The target is a heavy-metal-associated domain-containing protein from a Deltaproteobacteria bacterium, and the stretch shown may be just one domain of it. The binder is a nanobody of 121 residues. Every effect described here is an interface score from a structure prediction model, as are the structures themselves; no experiment has confirmed any of it.

Target sequence: MDNTQVVDEFLDNIRYLKVVHHVPGRIRVKASLAGIMKFAGVDQQAMKEVIARIPGIRDYRLNKKAFSVVIEYDTEKLAFELWEKIGRLSENPQNREEVKNQLLDILSD

Starting binder sequence: QVQLVESGGGLVQAGGSLRLSCAASGYTSSILVVGWFRQAPGKEREGVAAMIVRNGEKLYADSVKGRFTISRDKGKNTVYLQMDSLKPEDTATYYCAALVDGSSSSNFFQWGQGTQVTVSS

Folding the sequences together gives this model.
């Protein structure tokens, strides 16, 4: 799967995730009701391999039983403002191409 | 493994109430999420309400918020769905479902056989 397909799939699945708390360098995300059903069979090892491809992630803590994850990231590599745009993308669909291009630039580095 | 048995369905007038029950047996300590799903003819199965076992968090579909309440009888491994202010649109087969922690890193759903709820106008 190339980077464009990865980014498109990620942006298409945002509706299954909810931001619980976000400060610069740290974001907590949980699955929605639909997300629990969508992601129920996800292999933990496969998830770790996906996360390892993302530059700028410093650490993560998966809480499998609460269906949540806390991600700690380098704000110089993954901007706080980018995460905020992603979280509002359903309300601002005109921003999708800008967000996609920013994500592709991050993954190409 | 885990067995799920629903009860409490039936025919009810719009504005009425029903209480569904789901009895769980077997390896119930492996249940991560328990809840209710429904499927109307010609529609995809949809989540209605769920409870995350670890922390007791309750999740509801927007279409049922304020009308339906999920609850659990801790000592009897029974989950309930109290359905108030029922509408004809709530007519569906209701399934109890459990997300079960598998022996590997993969989880799977276990489903009950379903109980019919019919709401007449």
């Amino acid at each position: 799967m190339d980077n464009t397909q990865v980014v498109d799939e990620f942006l298409d699945n945002i509706r299954y995730l909810k931001v619980v708390h976000h400060v610069p360098g740290r974001i907590r995300v949980k699955a929605s009701l639909a997300g629990i059903m969508k992601f129920a069979g996800v292999d933990q090892q496969a998830m770790k391999e996906v996360i390892a491809r993302i530059p700028g992630i410093r650490d993560y803590r998966l809480n499998k039983k609460a269906f949540s994850v806390v991600i700690e990231y380098d704000t110089e590599k993954l901007a706080f403002e980018l995460w905020e745009k992603i979280g509002r993308l359903s309300e601002n669909p005109q921003n999708r191409e800008e967000v996609k291009n920013q994500l592709l630039d991050i993954l190409s580095d | 493994q885990v067995q799920l048995v629903e009860s409490g369905g039936g025919l009810v007038q719009a504005g009425g109430s029903l209480r569904l029950s789901c009895a769980a047996s077997g390896y119930t300590s492996s249940i991560l999420v328990v809840g209710w799903f429904r499927q109307a003819p010609g529609k995809e199965r949809e989540g209605v309400a769920a409870m995350i076992v670890r922390n007791g968090e309750k999740l509801y579909a927007d279409s049922v918020k304020g009308r339906f309440t999920i609850s659990r009888d801790k000592g009897k491994n029974t989950v309930y769905l109290q359905m108030d202010s029922l509408k004809p649109e709530d007519t569906a087969t209701y399934y109890c479902a459990a997300l079960v922690d598998g022996s590997s890193s993969s989880n799977f759903f276990q489903w009950g056989q379903g109980t019919q709820v019919t709401v007449s106008s």

Numbering runs sequentially along each chain, not by an antibody scheme. The site on the target combines a greasy patch (Leu33, Ile36, Met37, Ala40 and Phe67) with a positive rim (Lys30, Lys64 and Lys65). In the starting model, the binder's Leu32, Val33, Ile52, Leu59, Leu99 and Phe109 meet the patch, while Glu57 and Asp101 form salt bridges with target Lys30 and Lys64.

## Variant 1: positions 52 and 107

Say we engineer Ile52→Phe and Asn107→Glu into the binder. Ile52, in CDR2, packs against target Ile36 and Phe67; Asn107, in CDR3, hydrogen-bonds to target Lys64. Gain, loss, or no real change in predicted binding?

A large predicted loss, so the starting design stays the best so far. The model finds no reliable placement for either new side chain. Perhaps the bulkier Phe52 fits poorly where Ile52 sat, though the two changes are not separated.

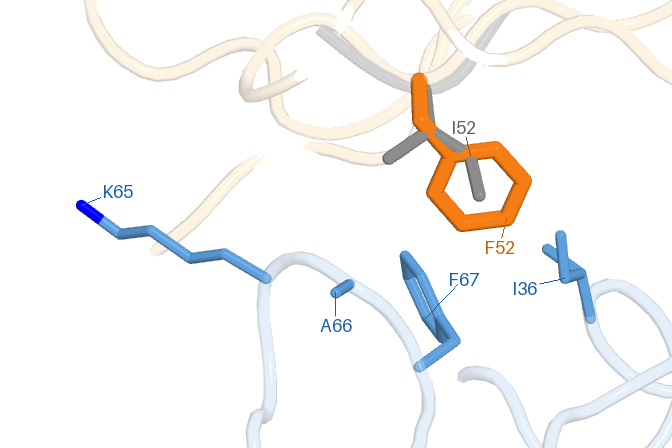
Close-up of Ile52→Phe laid onto the earlier design's pose, with the old side chain gray, the new one orange, and target Ile36, Lys65, Ala66 and Phe67 blue. These views use one predicted model apiece and draw its polar contacts as dashes; the text goes by what most predictions agree on, which may be fewer bonds.

## Variant 2: positions 57, 107 and 109

Identify the impact of Glu57→Pro, Asn107→Glu and Phe109→Gln on the predicted binding strength of this binder. Glu57 pairs with target Lys30, Asn107 hydrogen-bonds to target Lys64, and Phe109 packs against target Met37 and Ala40.

Predicted binding strength decreases greatly, and the best design so far is unchanged. The new contacts cannot be read with confidence. One likely cost is the charge lost opposite Lys30, since proline cannot replace it.

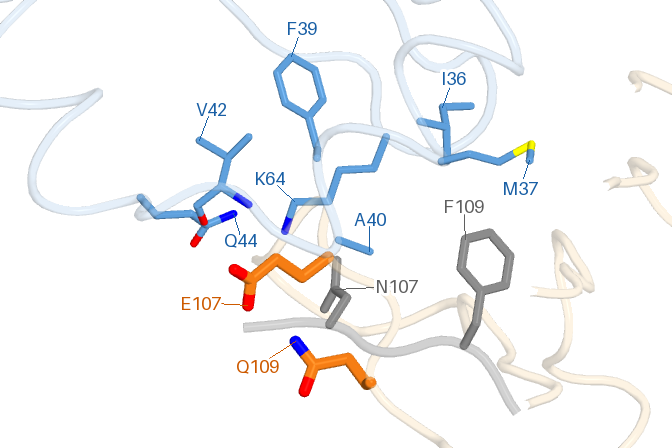
Close-up of Asn107→Glu and Phe109→Gln, with target Met37, Ala40 and Lys64 among the residues drawn.

## Variant 3: positions 52, 54 and 57

In CDR2, Ile52 sits on target Ile36 and Phe67, Arg54 lies along target Lys65, and Glu57 pairs with target Lys30. After Ile52→Arg, Arg54→Phe and Glu57→Trp, does the binder bind the target more or less avidly, by prediction?

Far less avidly, it seems, and nothing is carried forward. No trustworthy pose emerges. Arg52 probably hurts, because it brings a charge to a greasy contact; Phe54 and Trp57 cannot be judged in its company.

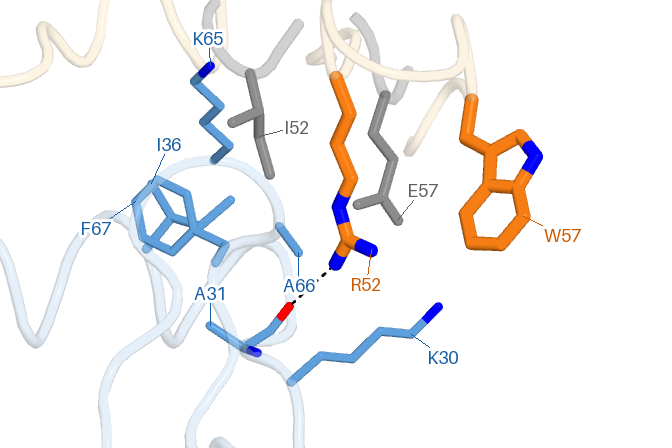
Close-up of Ile52→Arg and Glu57→Trp, with target Lys30, Ile36 and Phe67 among the residues drawn.

## Variant 4: positions 52 and 57

Is the Ile52→Leu, Glu57→Ser variant a poorer predicted binder of the target than the best design so far? Ile52 still packs against target Ile36 and Phe67, and Glu57 still pairs with target Lys30.

Yes, a plainly poorer binder by prediction, so the starting design remains the best. The modelled contacts are too uncertain to use. Serine is neutral, so the likely loss of the Lys30 salt bridge may contribute.

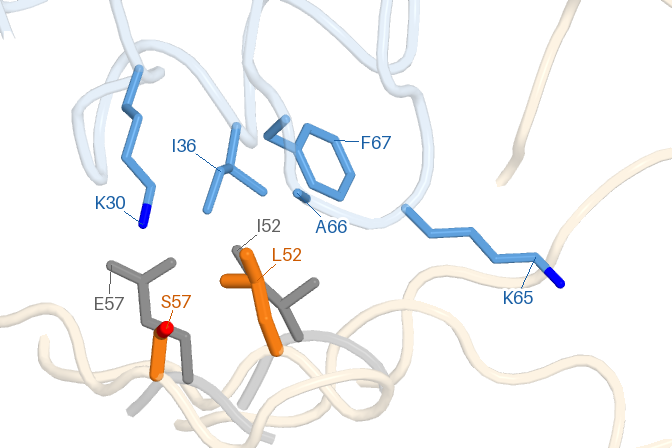
Close-up of Ile52→Leu and Glu57→Ser, with target Lys30, Ile36 and Phe67 among the residues drawn.

## Variant 5: positions 57 and 109

Glu57 holds its salt bridge with target Lys30, and Phe109 covers target Met37 and Ala40. Does the Glu57→Lys, Phe109→Val variant weaken or strengthen the predicted association of the binder with the target?

It weakens it greatly, and the best design so far stands. Neither new residue is placed dependably. Lys57 would set positive against positive at Lys30, a likely source of repulsion, though Val109 may share the blame.

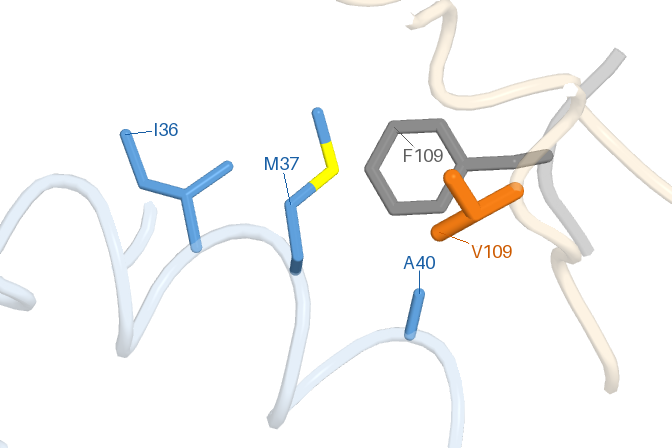
Close-up of Phe109→Val, with target Ile36, Met37 and Ala40 drawn.

## Variant 6: positions 55 and 57

Asn55, in CDR2, only grazes target Ala66, while Glu57 makes the salt bridge with target Lys30. If we make Asn55→Asp and Glu57→Trp, do we lose predicted affinity?

No, we gain it, and both changes join the best design so far. Asp55 now forms the salt bridge with Lys30, and Trp57 packs against target Val20 and Lys30. Arg54 also reaches Ala66, and Leu59 reaches Ser32. The likely benefit is that the charge pairing survives while an aromatic surface is added; the pair is untested singly.

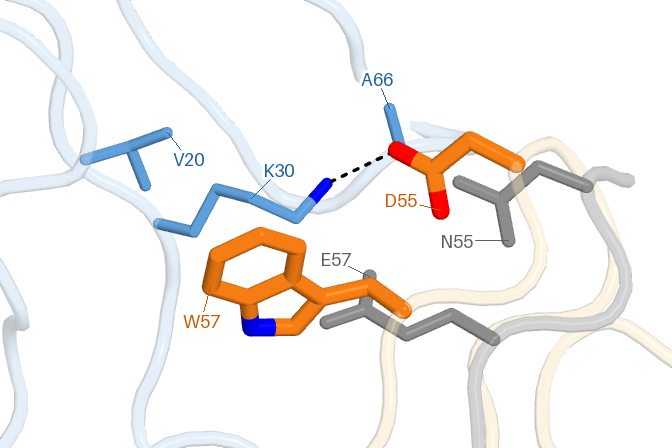
Close-up of Glu57→Trp and Asn55→Asp, with target Val20, Lys30 and Ala66 drawn.

## Variant 7: positions 32, 54 and 55

Say we engineer Leu32→Phe, Arg54→Lys and Asp55→Lys into the binder. Leu32, in CDR1, touches target Phe67; Arg54 packs against target Lys65 and Ala66; Asp55 pairs with target Lys30. Gain, loss, or no real change in predicted binding?

A large predicted loss, so the best design so far keeps all three original residues. The model commits to no clear arrangement. Reversing the charge at 55 likely replaces attraction to Lys30 with repulsion.

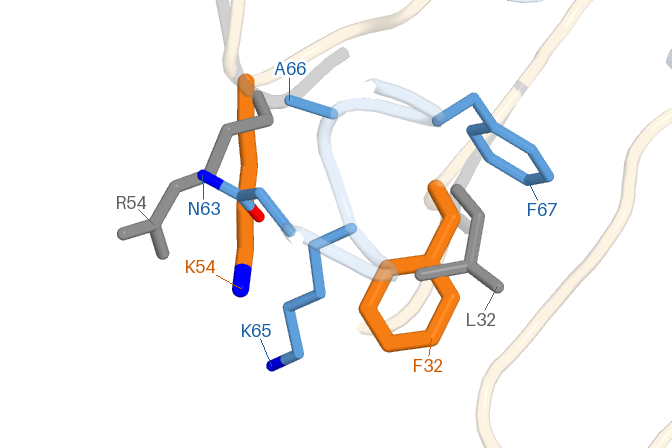
Close-up of Leu32→Phe and Arg54→Lys laid onto the earlier design's pose, with target Asn63, Lys65, Ala66 and Phe67 drawn.

## Variant 8: positions 52 and 59

Identify the impact of Ile52→Leu and Leu59→Ser on the predicted binding strength of this binder. Ile52 packs against target Ile36, Ala66 and Phe67; Leu59, also in CDR2, packs against target Ser32, Leu33 and Ile36.

Predicted binding strength decreases greatly, and neither change is kept. The new contacts remain unresolved. Small, polar Ser59 probably covers less of the greasy surface than leucine does.

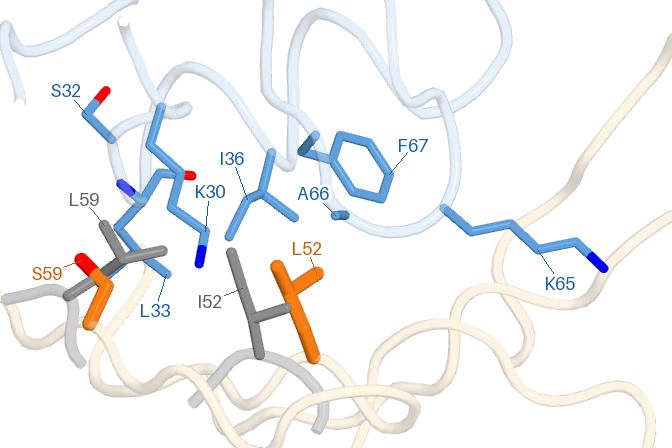
Close-up of Ile52→Leu and Leu59→Ser, with target Leu33, Ile36 and Phe67 among the residues drawn.

## Variant 9: positions 52 and 59

The same two residues, with the same contacts, now take larger replacements. After Ile52→Phe and Leu59→Trp, does the binder bind the target more or less avidly, by prediction?

Far less avidly, it seems, and the best design so far is untouched. Again the pose is unclear. Both replacements are greasy, so size is a likelier problem than polarity, but which one matters is unknown.

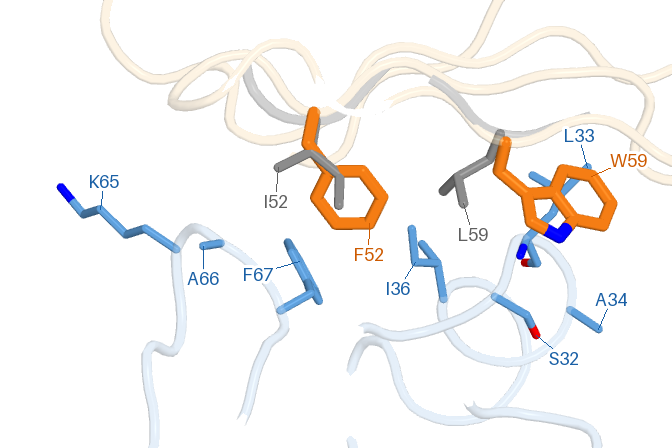
Close-up of Leu59→Trp and Ile52→Phe laid onto the earlier design's pose, with target Leu33, Ile36 and Phe67 among the residues drawn.

## Variant 10: positions 54 and 101

Is the Arg54→Phe, Asp101→Glu variant a poorer predicted binder of the target than the best design so far? Arg54 packs against target Lys65 and Ala66; Asp101, in CDR3, makes only slight contact with target Lys65.

No, it is a better binder by prediction, and both changes are carried forward. Phe54 covers the same two residues, and Glu101 still makes only slight contact with Lys65. Removing a positive charge beside Lys65 may help, but the contacts alone do not explain the gain.

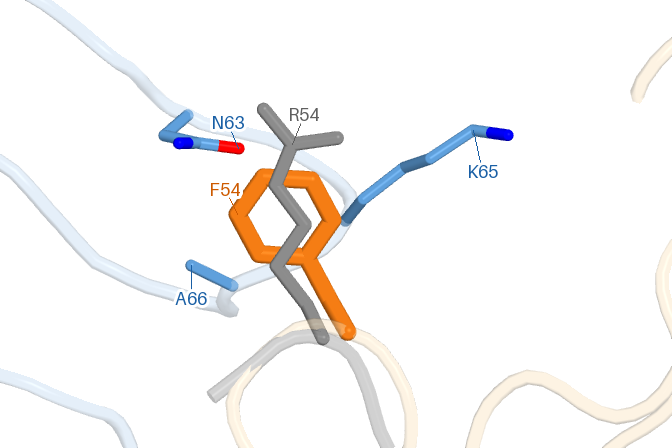
Close-up of Arg54→Phe, with target Asn63, Lys65 and Ala66 drawn.

## Variant 11: positions 33 and 54

Val33, in CDR1, packs against target Ile36 and Phe67, and Phe54 against target Lys65 and Ala66. Does the Val33→Tyr, Phe54→Trp variant weaken or strengthen the predicted association of the binder with the target?

It plainly weakens it, so Val33 and Phe54 stay. Tyr33 keeps Ile36 but not Phe67, Trp54 holds both of its contacts, and the binder's Phe37 lets go of target Met37. The lost greasy contacts probably account for some of the drop.

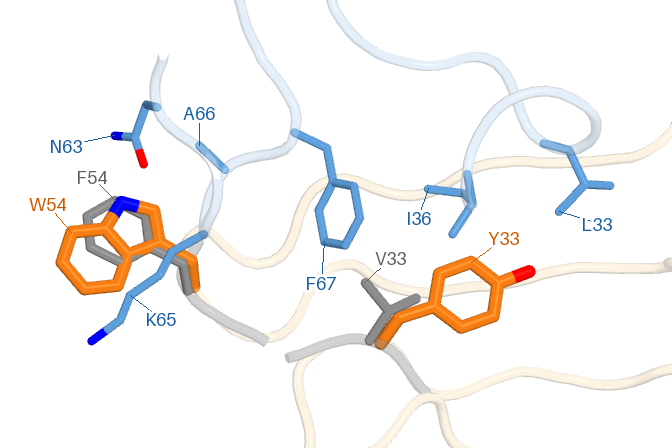
Close-up of Phe54→Trp and Val33→Tyr, with target Ile36, Lys65, Ala66 and Phe67 among the residues drawn.

## Variant 12: positions 29, 32 and 108

Ser29 and Phe108 have no steady contact with the target, and Leu32 just grazes target Phe67. If we make Ser29→Asp, Leu32→Met and Phe108→Leu, do we lose predicted affinity?

No, we gain it, and all three changes enter the best design so far. Met32 now packs against Phe67, while Asp29 and Leu108 still touch nothing steadily. Phe37 loses target Met37, and Leu99 loses target Ala40. The Met32 contact is a plausible help, but no single change can claim the credit.

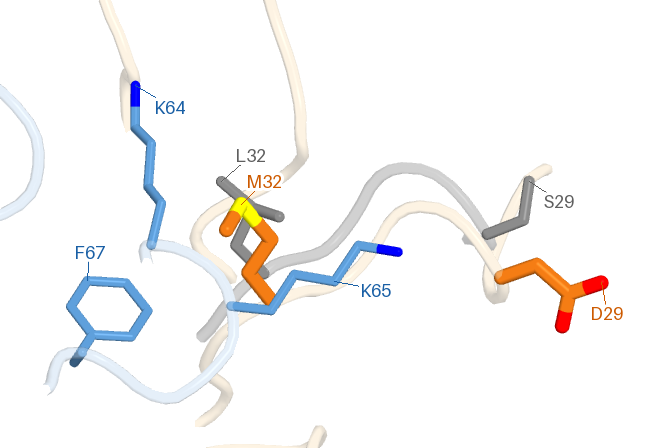
Close-up of Leu32→Met and Ser29→Asp, with target Lys64, Lys65 and Phe67 drawn.

## Variant 13: positions 52, 54 and 57

Say we engineer Ile52→Leu, Phe54→Asp and Trp57→Ser into the binder. Ile52 packs against target Ile36, Ala66 and Phe67, Phe54 against target Lys65 and Ala66, and Trp57 against target Val20 and Lys30. Gain, loss, or no real change in predicted binding?

A large predicted loss, and the best design so far holds. The pose is not dependable. Two aromatic side chains give way to small polar ones, which likely removes packing surface.

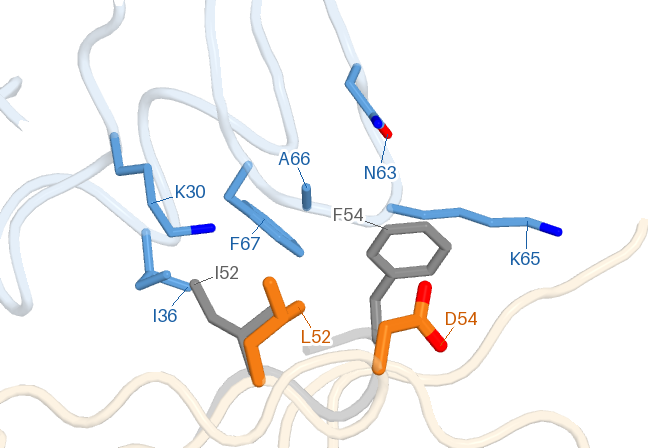
Close-up of Ile52→Leu and Phe54→Asp laid onto the earlier design's pose, with target Ile36, Lys65, Ala66 and Phe67 among the residues drawn.

## Variant 14: positions 54 and 59

Identify the impact of Phe54→Ser and Leu59→Ile on the predicted binding strength of this binder. Phe54 packs against target Lys65 and Ala66; Leu59 packs against target Ser32, Leu33 and Ile36.

Predicted binding strength decreases greatly, so neither change is kept. Yet Ser54 hydrogen-bonds to the backbone of Lys65, Ile59 keeps all three contacts, and Phe37, Leu99 and Leu108 gain contacts with target Met37 or Ala40. Losing the aromatic surface at 54 may matter, but the contacts do not explain so large a fall.

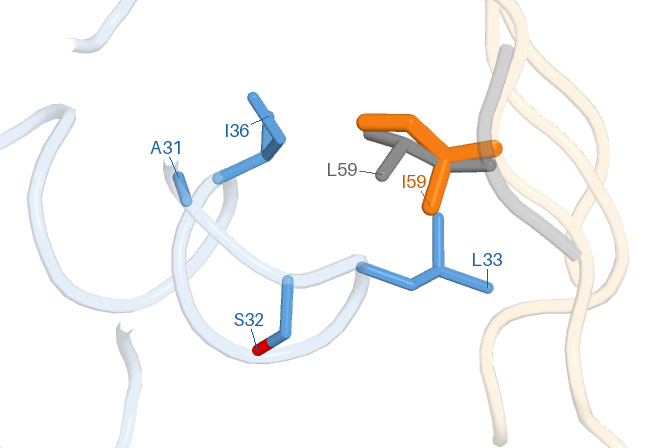
Close-up of Leu59→Ile, with target Ala31, Ser32, Leu33 and Ile36 drawn.

## Variant 15: positions 33, 99 and 109

Val33 packs against target Ile36 and Phe67, Leu99 against target Phe67, and Phe109 against target Met37. After Val33→Arg, Leu99→Trp and Phe109→Met, does the binder bind the target more or less avidly, by prediction?

Far less avidly, it seems, and the best design so far is retained. No firm contacts can be assigned. Arg33 likely suffers from putting a charge against greasy neighbors; the other two changes remain unjudged.

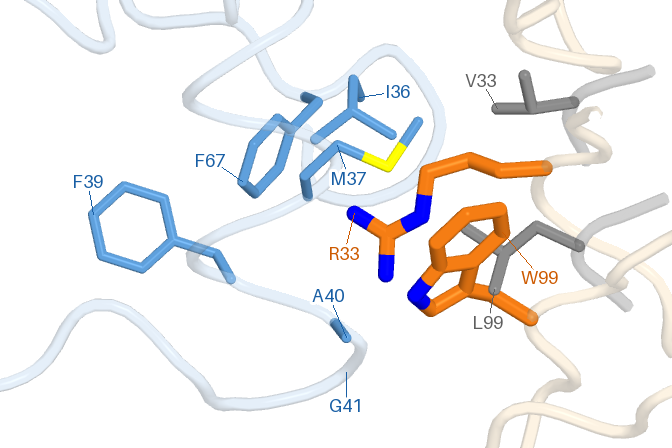
Close-up of Leu99→Trp and Val33→Arg, with target Ile36, Met37, Ala40 and Phe67 among the residues drawn.

## Variant 16: positions 55 and 59

Is the Asp55→Gly, Leu59→Arg variant a poorer predicted binder of the target than the best design so far? Asp55 pairs with target Lys30, and Leu59 packs against target Ser32, Leu33 and Ile36.

Yes, a much poorer binder by prediction, and both original residues stay. The modelled interface is too unsure to describe. Glycine has no charge to offer Lys30, while Arg59 adds a positive one nearby, a likely electrostatic penalty.

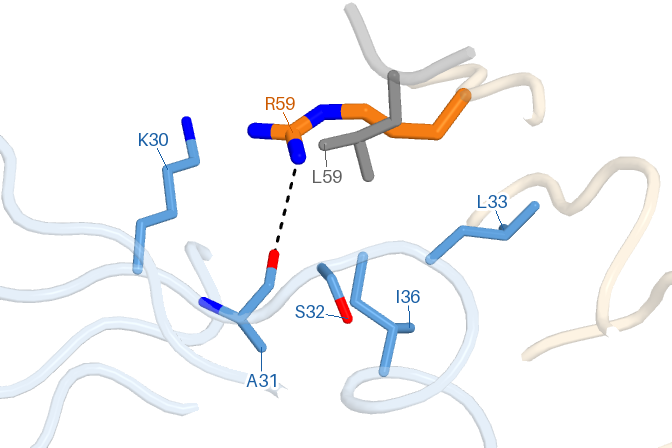
Close-up of Leu59→Arg, with target Lys30, Ser32, Leu33 and Ile36 among the residues drawn.

## Variant 17: positions 54, 59 and 109

Phe54 packs against target Lys65 and Ala66, Leu59 against target Ser32, Leu33 and Ile36, and Phe109 against target Met37. Does the Phe54→Val, Leu59→Gln, Phe109→Tyr variant weaken or strengthen the predicted association of the binder with the target?

It weakens it greatly, so none of the three is adopted. Val54 keeps its contacts, Gln59 trades Ile36 for target Lys18, and Tyr109 adds Ala40. Phe37 and Leu99 regain Met37 and Ala40, and Glu101 forms a salt bridge with Lys65. Polar Gln59 on a greasy patch is a possible cost, but the contact pattern does not account for the result.

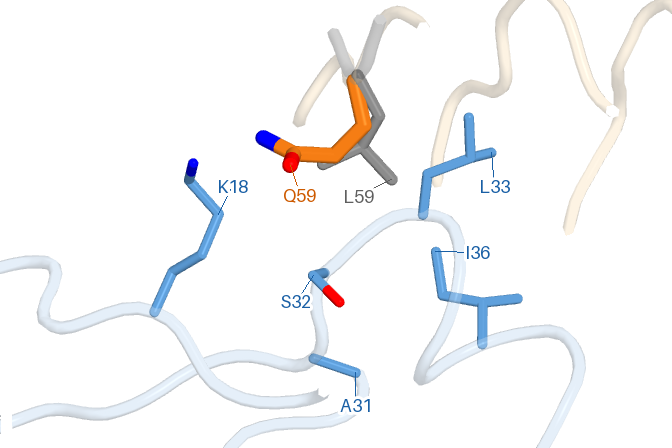
Close-up of Leu59→Gln, with target Lys18, Ser32, Leu33 and Ile36 among the residues drawn.

## What this target wants from a binder

The best design overall is the one that gained Ser29→Asp, Leu32→Met and Phe108→Leu on top of Asn55→Asp, Glu57→Trp, Arg54→Phe and Asp101→Glu. It is predicted to bind far better than the start, with moderate confidence in its interface.

Final binder sequence: QVQLVESGGGLVQAGGSLRLSCAASGYTDSIMVVGWFRQAPGKEREGVAAMIVFDGWKLYADSVKGRFTISRDKGKNTVYLQMDSLKPEDTATYYCAALVEGSSSSNLFQWGQGTQVTVSS

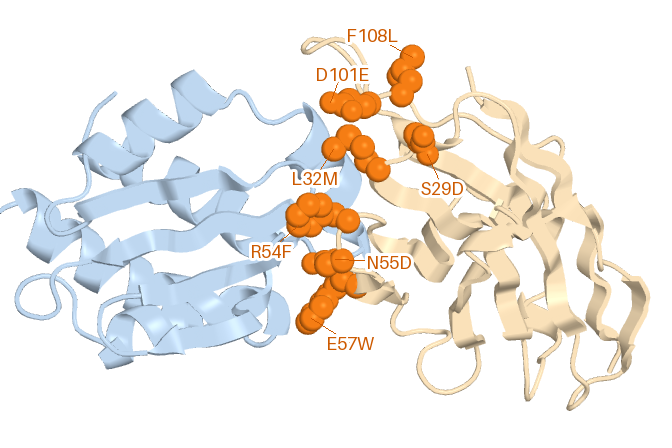
The whole final complex, with the target pale blue, the binder pale orange, and the side chains that differ from the start shown as orange spheres.

The predictions favor a greasy core with a well-placed negative charge. Ile52 and Leu59 carry much of that core against target Leu33, Ile36 and Phe67. Every replacement tried at either position, whether larger, polar, charged or merely a different greasy shape, comes with a predicted loss, though always alongside another change. Val33, Leu99 and Phe109 also look best left alone, with the same caution.

Near target Lys30, the predictions favor Asp55 together with Trp57: one supplies charge, the other aromatic packing. Lysine at either position goes with a large loss, as does glycine at 55. Near target Lys65 and Ala66, phenylalanine at 54 does best once Asp55 and Trp57 are in place; tryptophan, valine, serine and aspartate there all accompany losses. At 32, methionine facing target Phe67 appears in a better variant and phenylalanine in a worse one, but neither is isolated.

What to avoid, then, is positive charge facing Lys30 and polar or charged side chains over the greasy patch. Counting contacts is not enough either: some variants gain contacts and are still predicted to bind far worse.